# Mutations in a minibinder against a hemerythrin family protein

The target was a hemerythrin family protein from Desulfuromonadia.

Target sequence: MWTDDLTVGIWEIDTQHRALFAQLEKLLDACMVGRELEEVMEMIVFLDGYVDTHFEAEERLQREGGYPEYEKHRAEHLIFRTNLERLKAELVESGATRDLVLRVNQVLIDWLKTHIRNVDAAMSEFLLKKSGQLADMRQ

Starting binder sequence: QLEHLSFKDAIALAILNFVDKIREIAEVVVRRDGPDSPESKEQVKDADRYIKKAIKVAGRILESQ

The predicted pose of the binder on its target:
């Protein structure tokens, strides 16, 4: 049913965003005390689990809501997964380095640039369609 | 010289970029639910905590020169 399933899906996404904020805060804490190399390993572990749960929840919400750019957004998720696998391989091959920390940050920033627009558009479409206001505003 | 940032300076700039994105995520929730909803309040609280700490960290790095 649209209302209950949408509410659960939105709550999952909101909760997962707050978990990301908390992980970013841990990186800040590490930077203040010179432990950013240790934290980058923990960040990669976090992201590996995050992509499975967060991307699945987002894609479900977008697919069920009929978000027009769903396939493009799904392709952007695949790019992030590919970049994450490269970061993991670098960690295995070279260990936690300052270059790895910078690349992890760049991958996150690049993903967030497109993610926010897609989430905002998808959620707005859901709420307007559910309320019926989308049909009323089409003039 | 401006052609090469130290590792700490590069991290400080990344942190400031995250501030913008975290603020935008919280704004999405506020537009969706209104400012008084429980989820809007939680998102704003978490974002504010990050932003305040991030400004302090970035400020230390940039100020200490």
């Amino acid at each position: 049913m649209w209302t209950d399933d949408l509410t659960v899906g939105i709550w999952e996404i909101d909760t997962q965003h707050r978990a990301l904020f908390a992980q970013l805060e841990k990186l800040l804490d590490a930077c203040m005390v010179g432990r950013e190399l240790e934290e980058v390993m923990e960040m990669i572990v976090f992201l590996d689990g995050y992509v499975d749960t967060h991307f699945e929840a987002e894609e479900r919400l977008q697919r069920e809501g009929g978000y027009p750019e769903y396939e493009k957004h799904r392709a952007e998720h695949l790019i992030f997964r590919t970049n994450l696998e490269r970061l993991k391989a670098e960690l295995v091959e070279s260990g936690a380095t300052r270059d790895l920390v910078l690349r992890v940050n760049q991958v996150l920033i690049d993903w967030l640039k497109t993610h926010i627009r897609n989430v905002d558009a998808a959620m707005s479409e859901f709420l307007l369609k559910k309320s019926g206001q989308l049909a009323d505003m089409r003039q | 010289q401006l052609e090469h940032l130290s590792f700490k300076d590069a991290i400080a700039l990344a942190i400031l970029n995250f501030v913008d994105k975290i603020r935008e995520i919280a704004e999405v929730v506020v537009r969706r639910d209104g400012p008084d909803s429980p989820e809007s309040k939680e998102q704003v609280k978490d974002a504010d905590r990050y932003i305040k700490k991030a400004i302090k960290v970035a400020g230390r790095i940039l100020e200490s020169q």

All structures, and every verdict on whether a mutation strengthened, weakened or preserved binding, were computed rather than measured.

## A54F

A54F was far less likely to bind, by the model, than the starting design, which served as the first reference. A54, on the binder's second helix, had rested against target L28, and the mutant could not be placed reliably. A phenyl ring probably did not fit where a methyl group had allowed close approach.

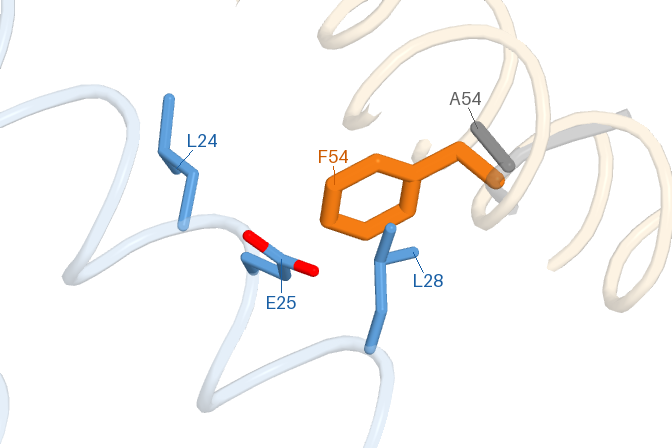
A54F overlaid on the reference pose near target L24, E25 and L28, with the old side chain gray, the new one orange and target residues blue. Dashes in these pictures mark polar contacts in a single prediction; only those that persist from model to model count as bonds in the text.

## E42D

Predicted binding was essentially unchanged by E42D, and the reference was retained. Both acids only grazed target R18 from the second helix, so shortening the side chain apparently had little to disturb.

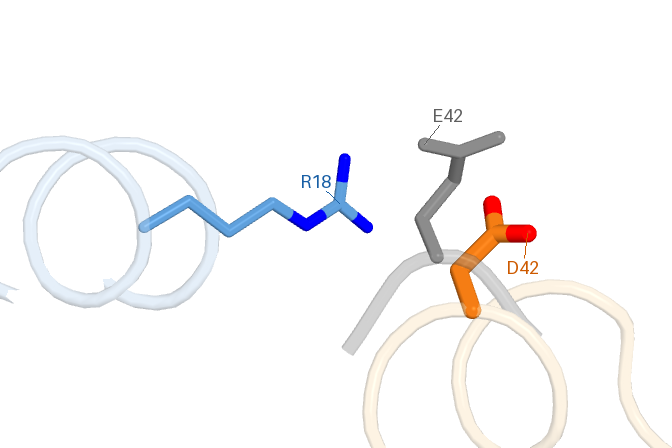
E42D beside target R18.

## F7A

F7A came out behind in the prediction. On the binder's first helix, F7 had nestled against target E36, R98, V101 and L102, whereas alanine merely brushed R98 and L102. Binder Q43 also lost its contact with target R18 and its hydrogen bond to the D14 backbone. A methyl group seemed too small to replace the ring.

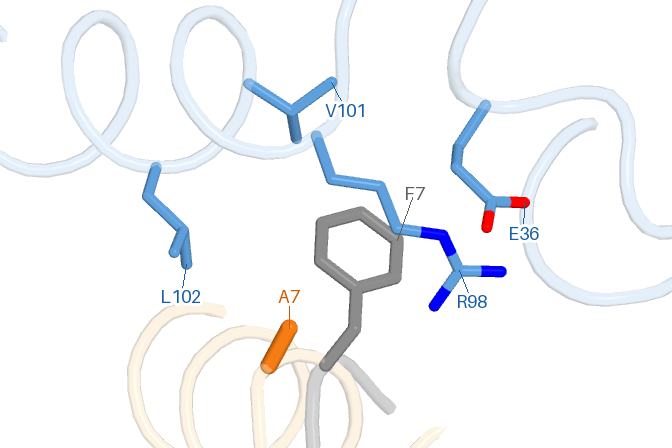
F7A among target E36, R98, V101 and L102.

## I22L

I22L was expected to be a weaker binder. Isoleucine on the first helix had touched both F21 and L24 of the target, but leucine kept only F21. Since the two side chains are isomers, the difference probably lay in where they branch.

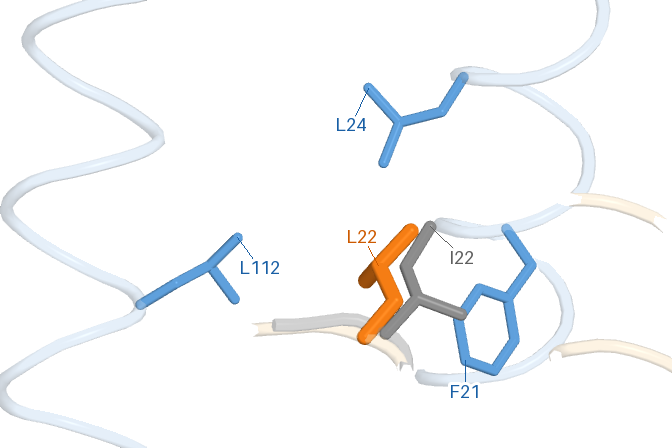
I22L with target F21, L24 and L112.

## I22W/R32H

Together, I22W/R32H were predicted to destabilize the complex severely, and no dependable pose emerged. Tryptophan may have crowded target F21 and L24. Histidine, short and mostly neutral, may have failed to replace arginine's packing against target I10 and salt bridge to D14. The two effects could not be separated.

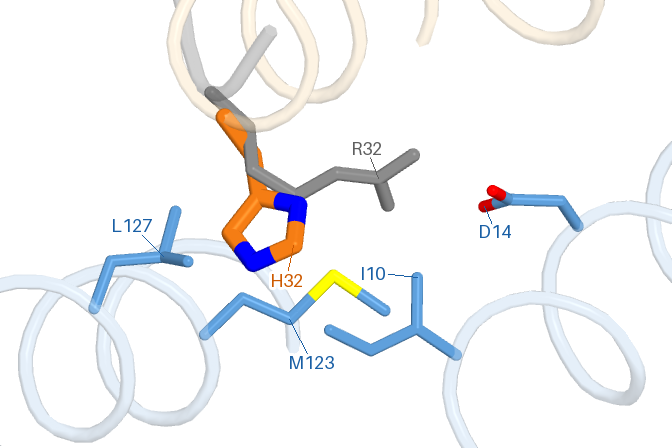
R32H overlaid on the reference pose near target I10, D14, M123 and L127.

## A10D

With A10D, predicted binding was much weaker. A10, on the first helix, had made only glancing contact with target L102, yet the mutant had no trustworthy placement. One plausible cause was the cost of stripping water from a carboxylate beside a nonpolar surface.

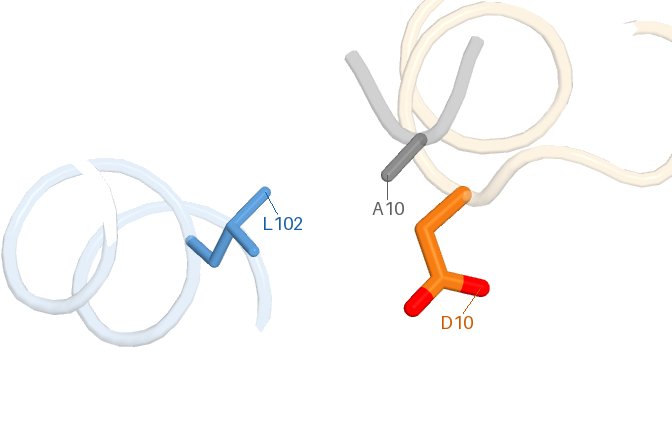
A10D overlaid on the reference pose beside target L102.

## S6T/A14L

S6T/A14L came out ahead in the prediction and became the reference. On the first helix, A14 had packed only against target N105, while leucine also reached L27 and V104. In the binder's opening loop, S6 had lacked a steady partner, and threonine just skimmed target R98.

Nearby, the backbones of binder E3 and L5 gained hydrogen bonds to R98, and binder F7 exchanged target L102 for L37. Binder F18 lost target I109, and binder Q43 lost its hydrogen bond to target D14. Leucine filling spare hydrophobic space was the likeliest explanation, although neither mutation was tested alone.

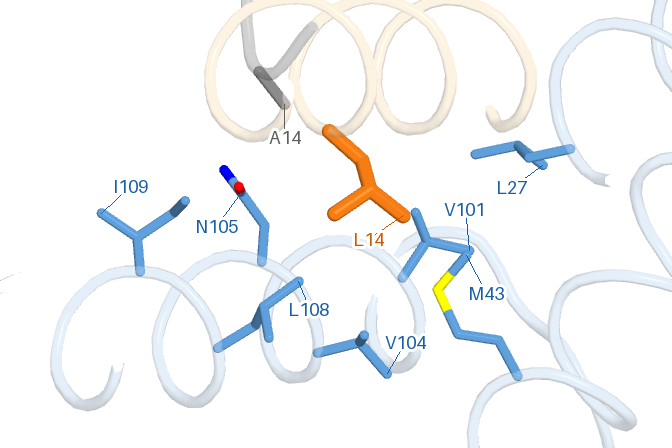
A14L surrounded by target residues including L27, V101, V104 and N105.

## F18E

F18E fell far behind the new reference in the prediction. From the middle of the first helix, F18 had lain among target L20, L24, M43 and L108, and the glutamate mutant found no convincing pose. It presumably both lost the ring's packing and brought a charge into an oily pocket.

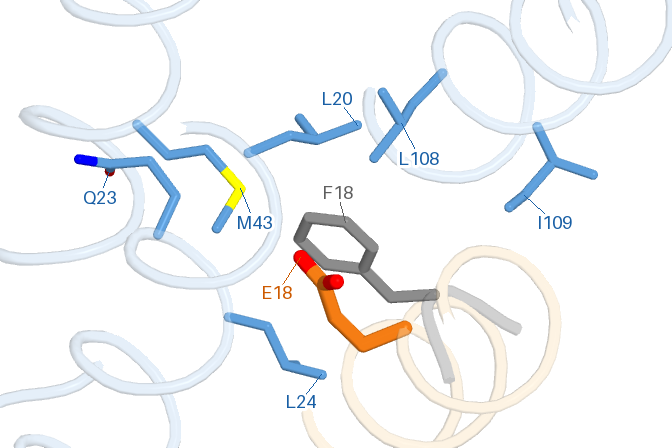
F18E overlaid on the reference pose near target residues including L20, L24, M43 and L108.

## F7V/I25M

The model rated F7V/I25M less likely to bind. Valine kept target L37 and R98 but gave up the ring's contacts with E36, T97 and V101. Methionine, farther along the first helix, met the same target residues as isoleucine had: H17, F21 and I116. Packing also shifted around binder I11, F18 and Y50. The result with F7A pointed toward position 7 as the cause, without clearing I25M.

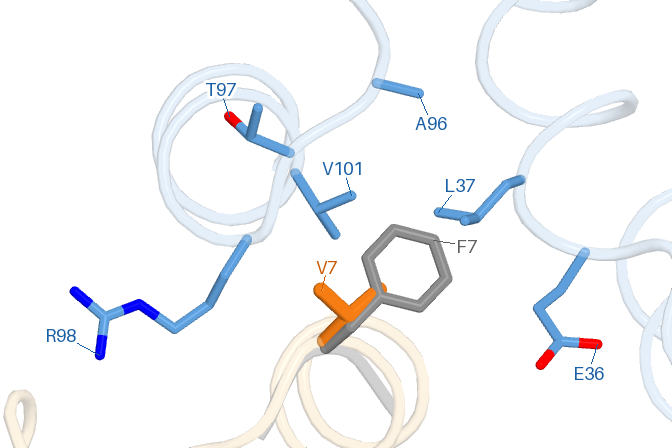
F7V with target E36, L37, A96, T97, R98 and V101.

## R32L

R32L was expected to be a far weaker binder. Late in the first helix, R32 had leaned on target W2 and I10 and formed a salt bridge with D14. Leucine touched target E125 instead. Binder E39 also lost its salt bridge to target R18, along with its unfavorable closeness to D14, and binder K21 lost target I109. Arginine's charge and reach appeared to hold this end of the interface in place.

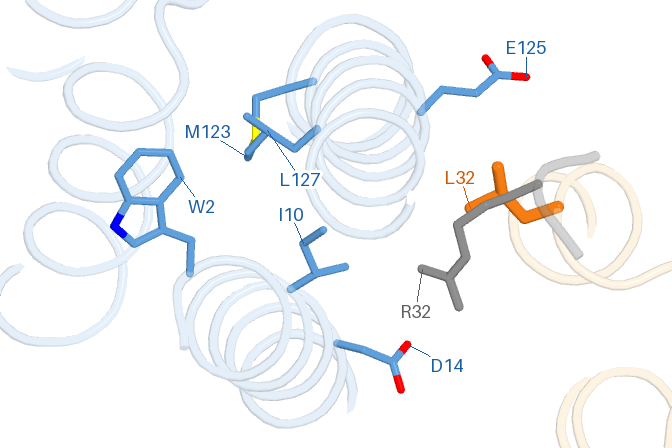
R32L near target residues including W2, I10, D14 and E125.

## F7K

F7K weakened predicted binding. Lysine made no lasting contact with the target patch that phenylalanine had covered, and the salt bridge from binder K8 to target E36 disappeared. A flexible, charged chain seemed a poor substitute for a broad nonpolar ring, even with an acid nearby.

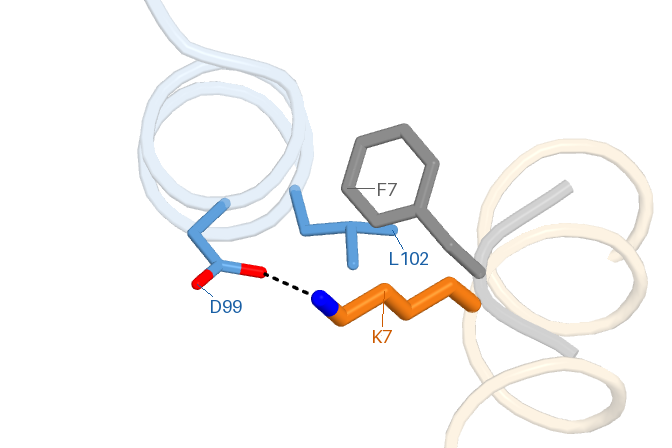
F7K near target D99 and L102, with the reference binder overlaid on the mutant's pose.

## L2I/R32K

L2I/R32K was predicted to destabilize the complex. The backbone of binder L2 had hydrogen-bonded to target R98, whereas isoleucine only grazed R98 and L102. Lysine moved to target M123, abandoning arginine's partners W2, I10 and D14, and binder E39 again lost target R18. This suggested that positive charge alone was insufficient at position 32, though the loop mutation may have contributed.

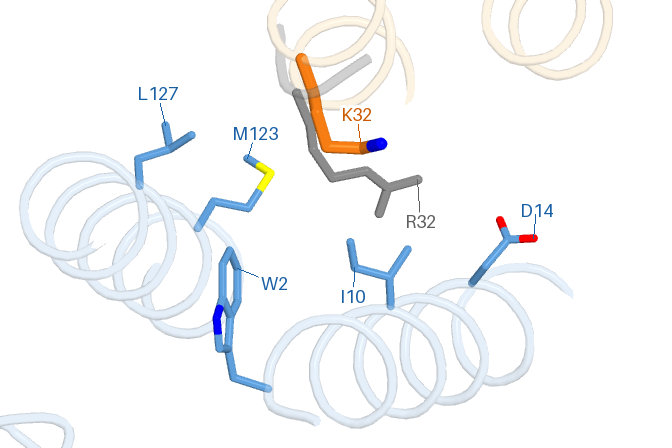
R32K with target W2, I10, D14, M123 and L127.

## R32N

R32N was less likely to bind, by the model. Asparagine held no steady target contact, while binder K21 and V28 lost target I116 and D120, respectively. It was probably too short, and lacked the charge, to take over arginine's pairing with target D14. The contacts did not explain why it cost less than leucine.

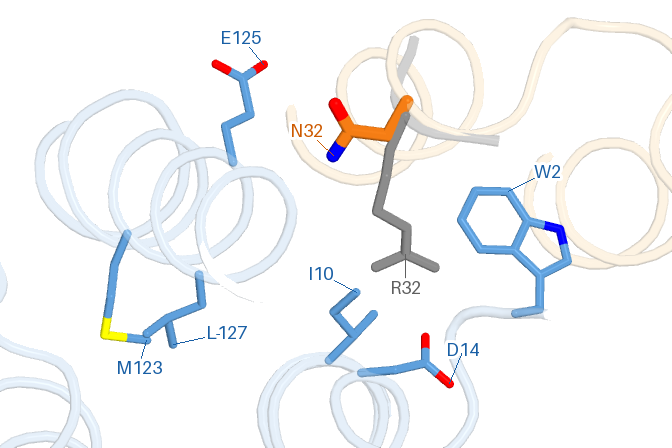
R32N near target residues including W2, I10 and D14.

## L13N

L13N came out about level in the prediction and was not kept. Leucine on the first helix had lightly touched target L102 and N105, and asparagine still brushed N105. The position seemed peripheral enough to accept a polar group.

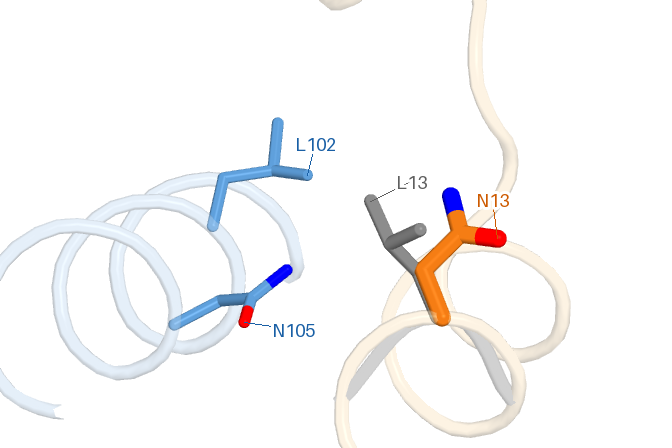
L13N beside target L102 and N105.

## Y50L

Predicted binding was stronger with Y50L, which joined S6T/A14L in the reference. Leucine on the second helix preserved tyrosine's contacts with target F21 and E25 and added L24. Binder D46 gained target F21, while binder I22 lost L24. The compact, wholly nonpolar side chain may have settled more easily against this target helix.

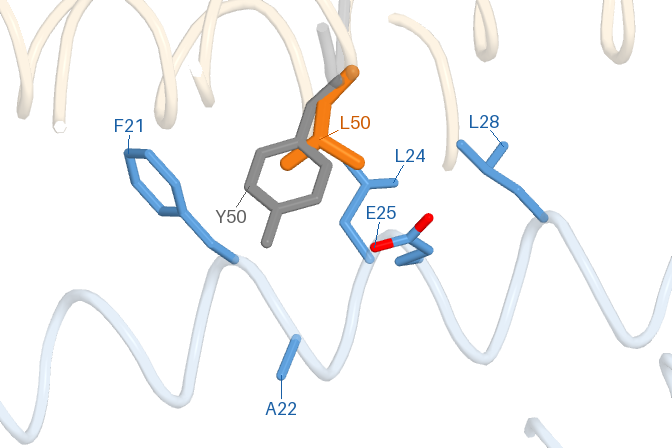
Y50L with target F21, A22, L24, E25 and L28.

## V19A

V19A was predicted to stabilize the complex and was carried into the reference. Valine on the first helix had pressed against target L24, which alanine scarcely reached. Meanwhile, binder A47 gained contact with target F21, and binder K8 lost its salt bridge to target E36. Removing bulk may have let the helices seat better, and alanine also favors helix formation more than valine does.

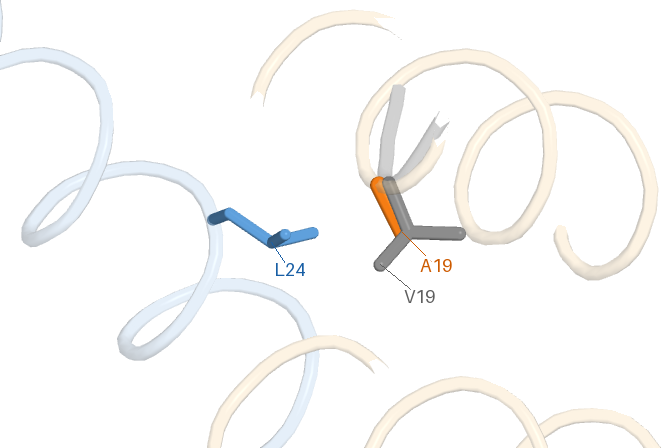
V19A beside target L24.

## D46I

D46I left predicted binding about where it was, so aspartate stayed. Either residue lay against target F21 from the second helix. Elsewhere, contacts were traded: binder Q43 replaced A47 on F21, binder I22 switched from target L20 to L24, and binder L14 gained target V101. These shifts apparently balanced out.

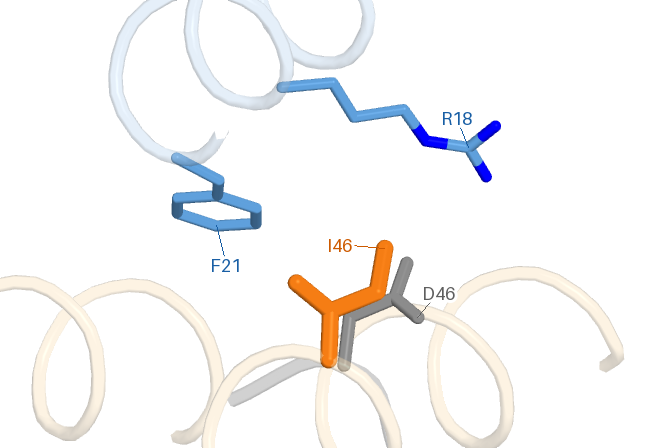
D46I with target R18 and F21.

## F7K/I25D

F7K/I25D was much less likely to bind, by the model, and yielded no reliable pose. Lysine replaced the ring that had met target E36, L37, T97, R98 and V101, while aspartate put a charge where isoleucine had met H17, F21 and I116. F7K alone had cost less on an earlier reference, suggesting that I25D added to the damage.

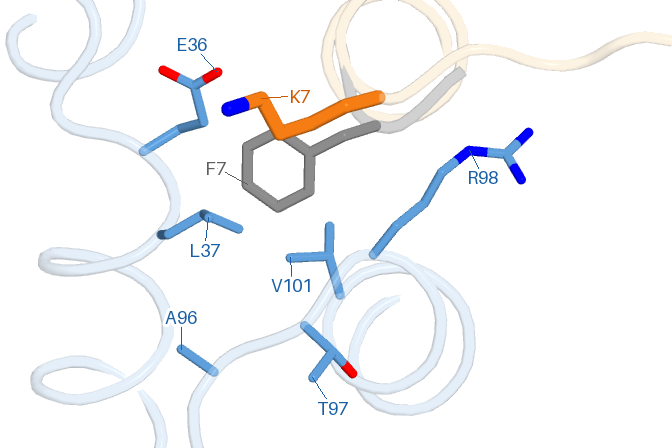
F7K with target E36, L37, A96, T97, R98 and V101.

## The resulting design

The best design carried S6T/A14L/V19A/Y50L. It was expected to be a far stronger binder than the start, and its interface was modelled with confidence.

Final binder sequence: QLEHLTFKDAIALLILNFADKIREIAEVVVRRDGPDSPESKEQVKDADRLIKKAIKVAGRILESQ

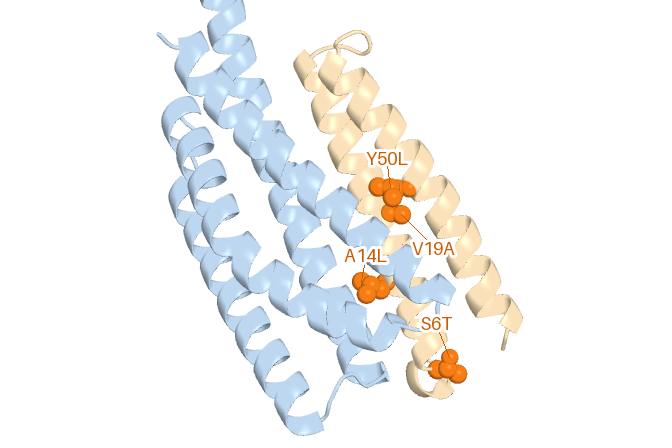
The final complex, with the target pale blue, the binder pale orange and side chains that differ from the start as orange spheres.

## What this target wanted from a binder

The predictions favored a hydrophobic face along the binder's first helix. It offered an aromatic F7 against target L37, R98 and V101, and F18 among target L20, L24, M43 and L108. Isoleucine was preferred to leucine at 22, and I25 lay against target H17, F21 and I116. Leucine at 14, reaching target L27, was favored in combination with T6.

Around target F21, L24 and L28, fit appeared to matter more than bulk: the model preferred alanine at binder positions 19 and 54 and leucine at 50. Polar contacts flanked this core, with the binder's loop backbone bonded to target R98 and binder R32 paired with target D14. Binder positions 13, 42 and 46 tolerated the substitutions tried.

The predictions argued against acids on the nonpolar face at 10, 18 and probably 25, against a large ring at 54, and against giving up either the phenylalanine at 7 or the arginine at 32.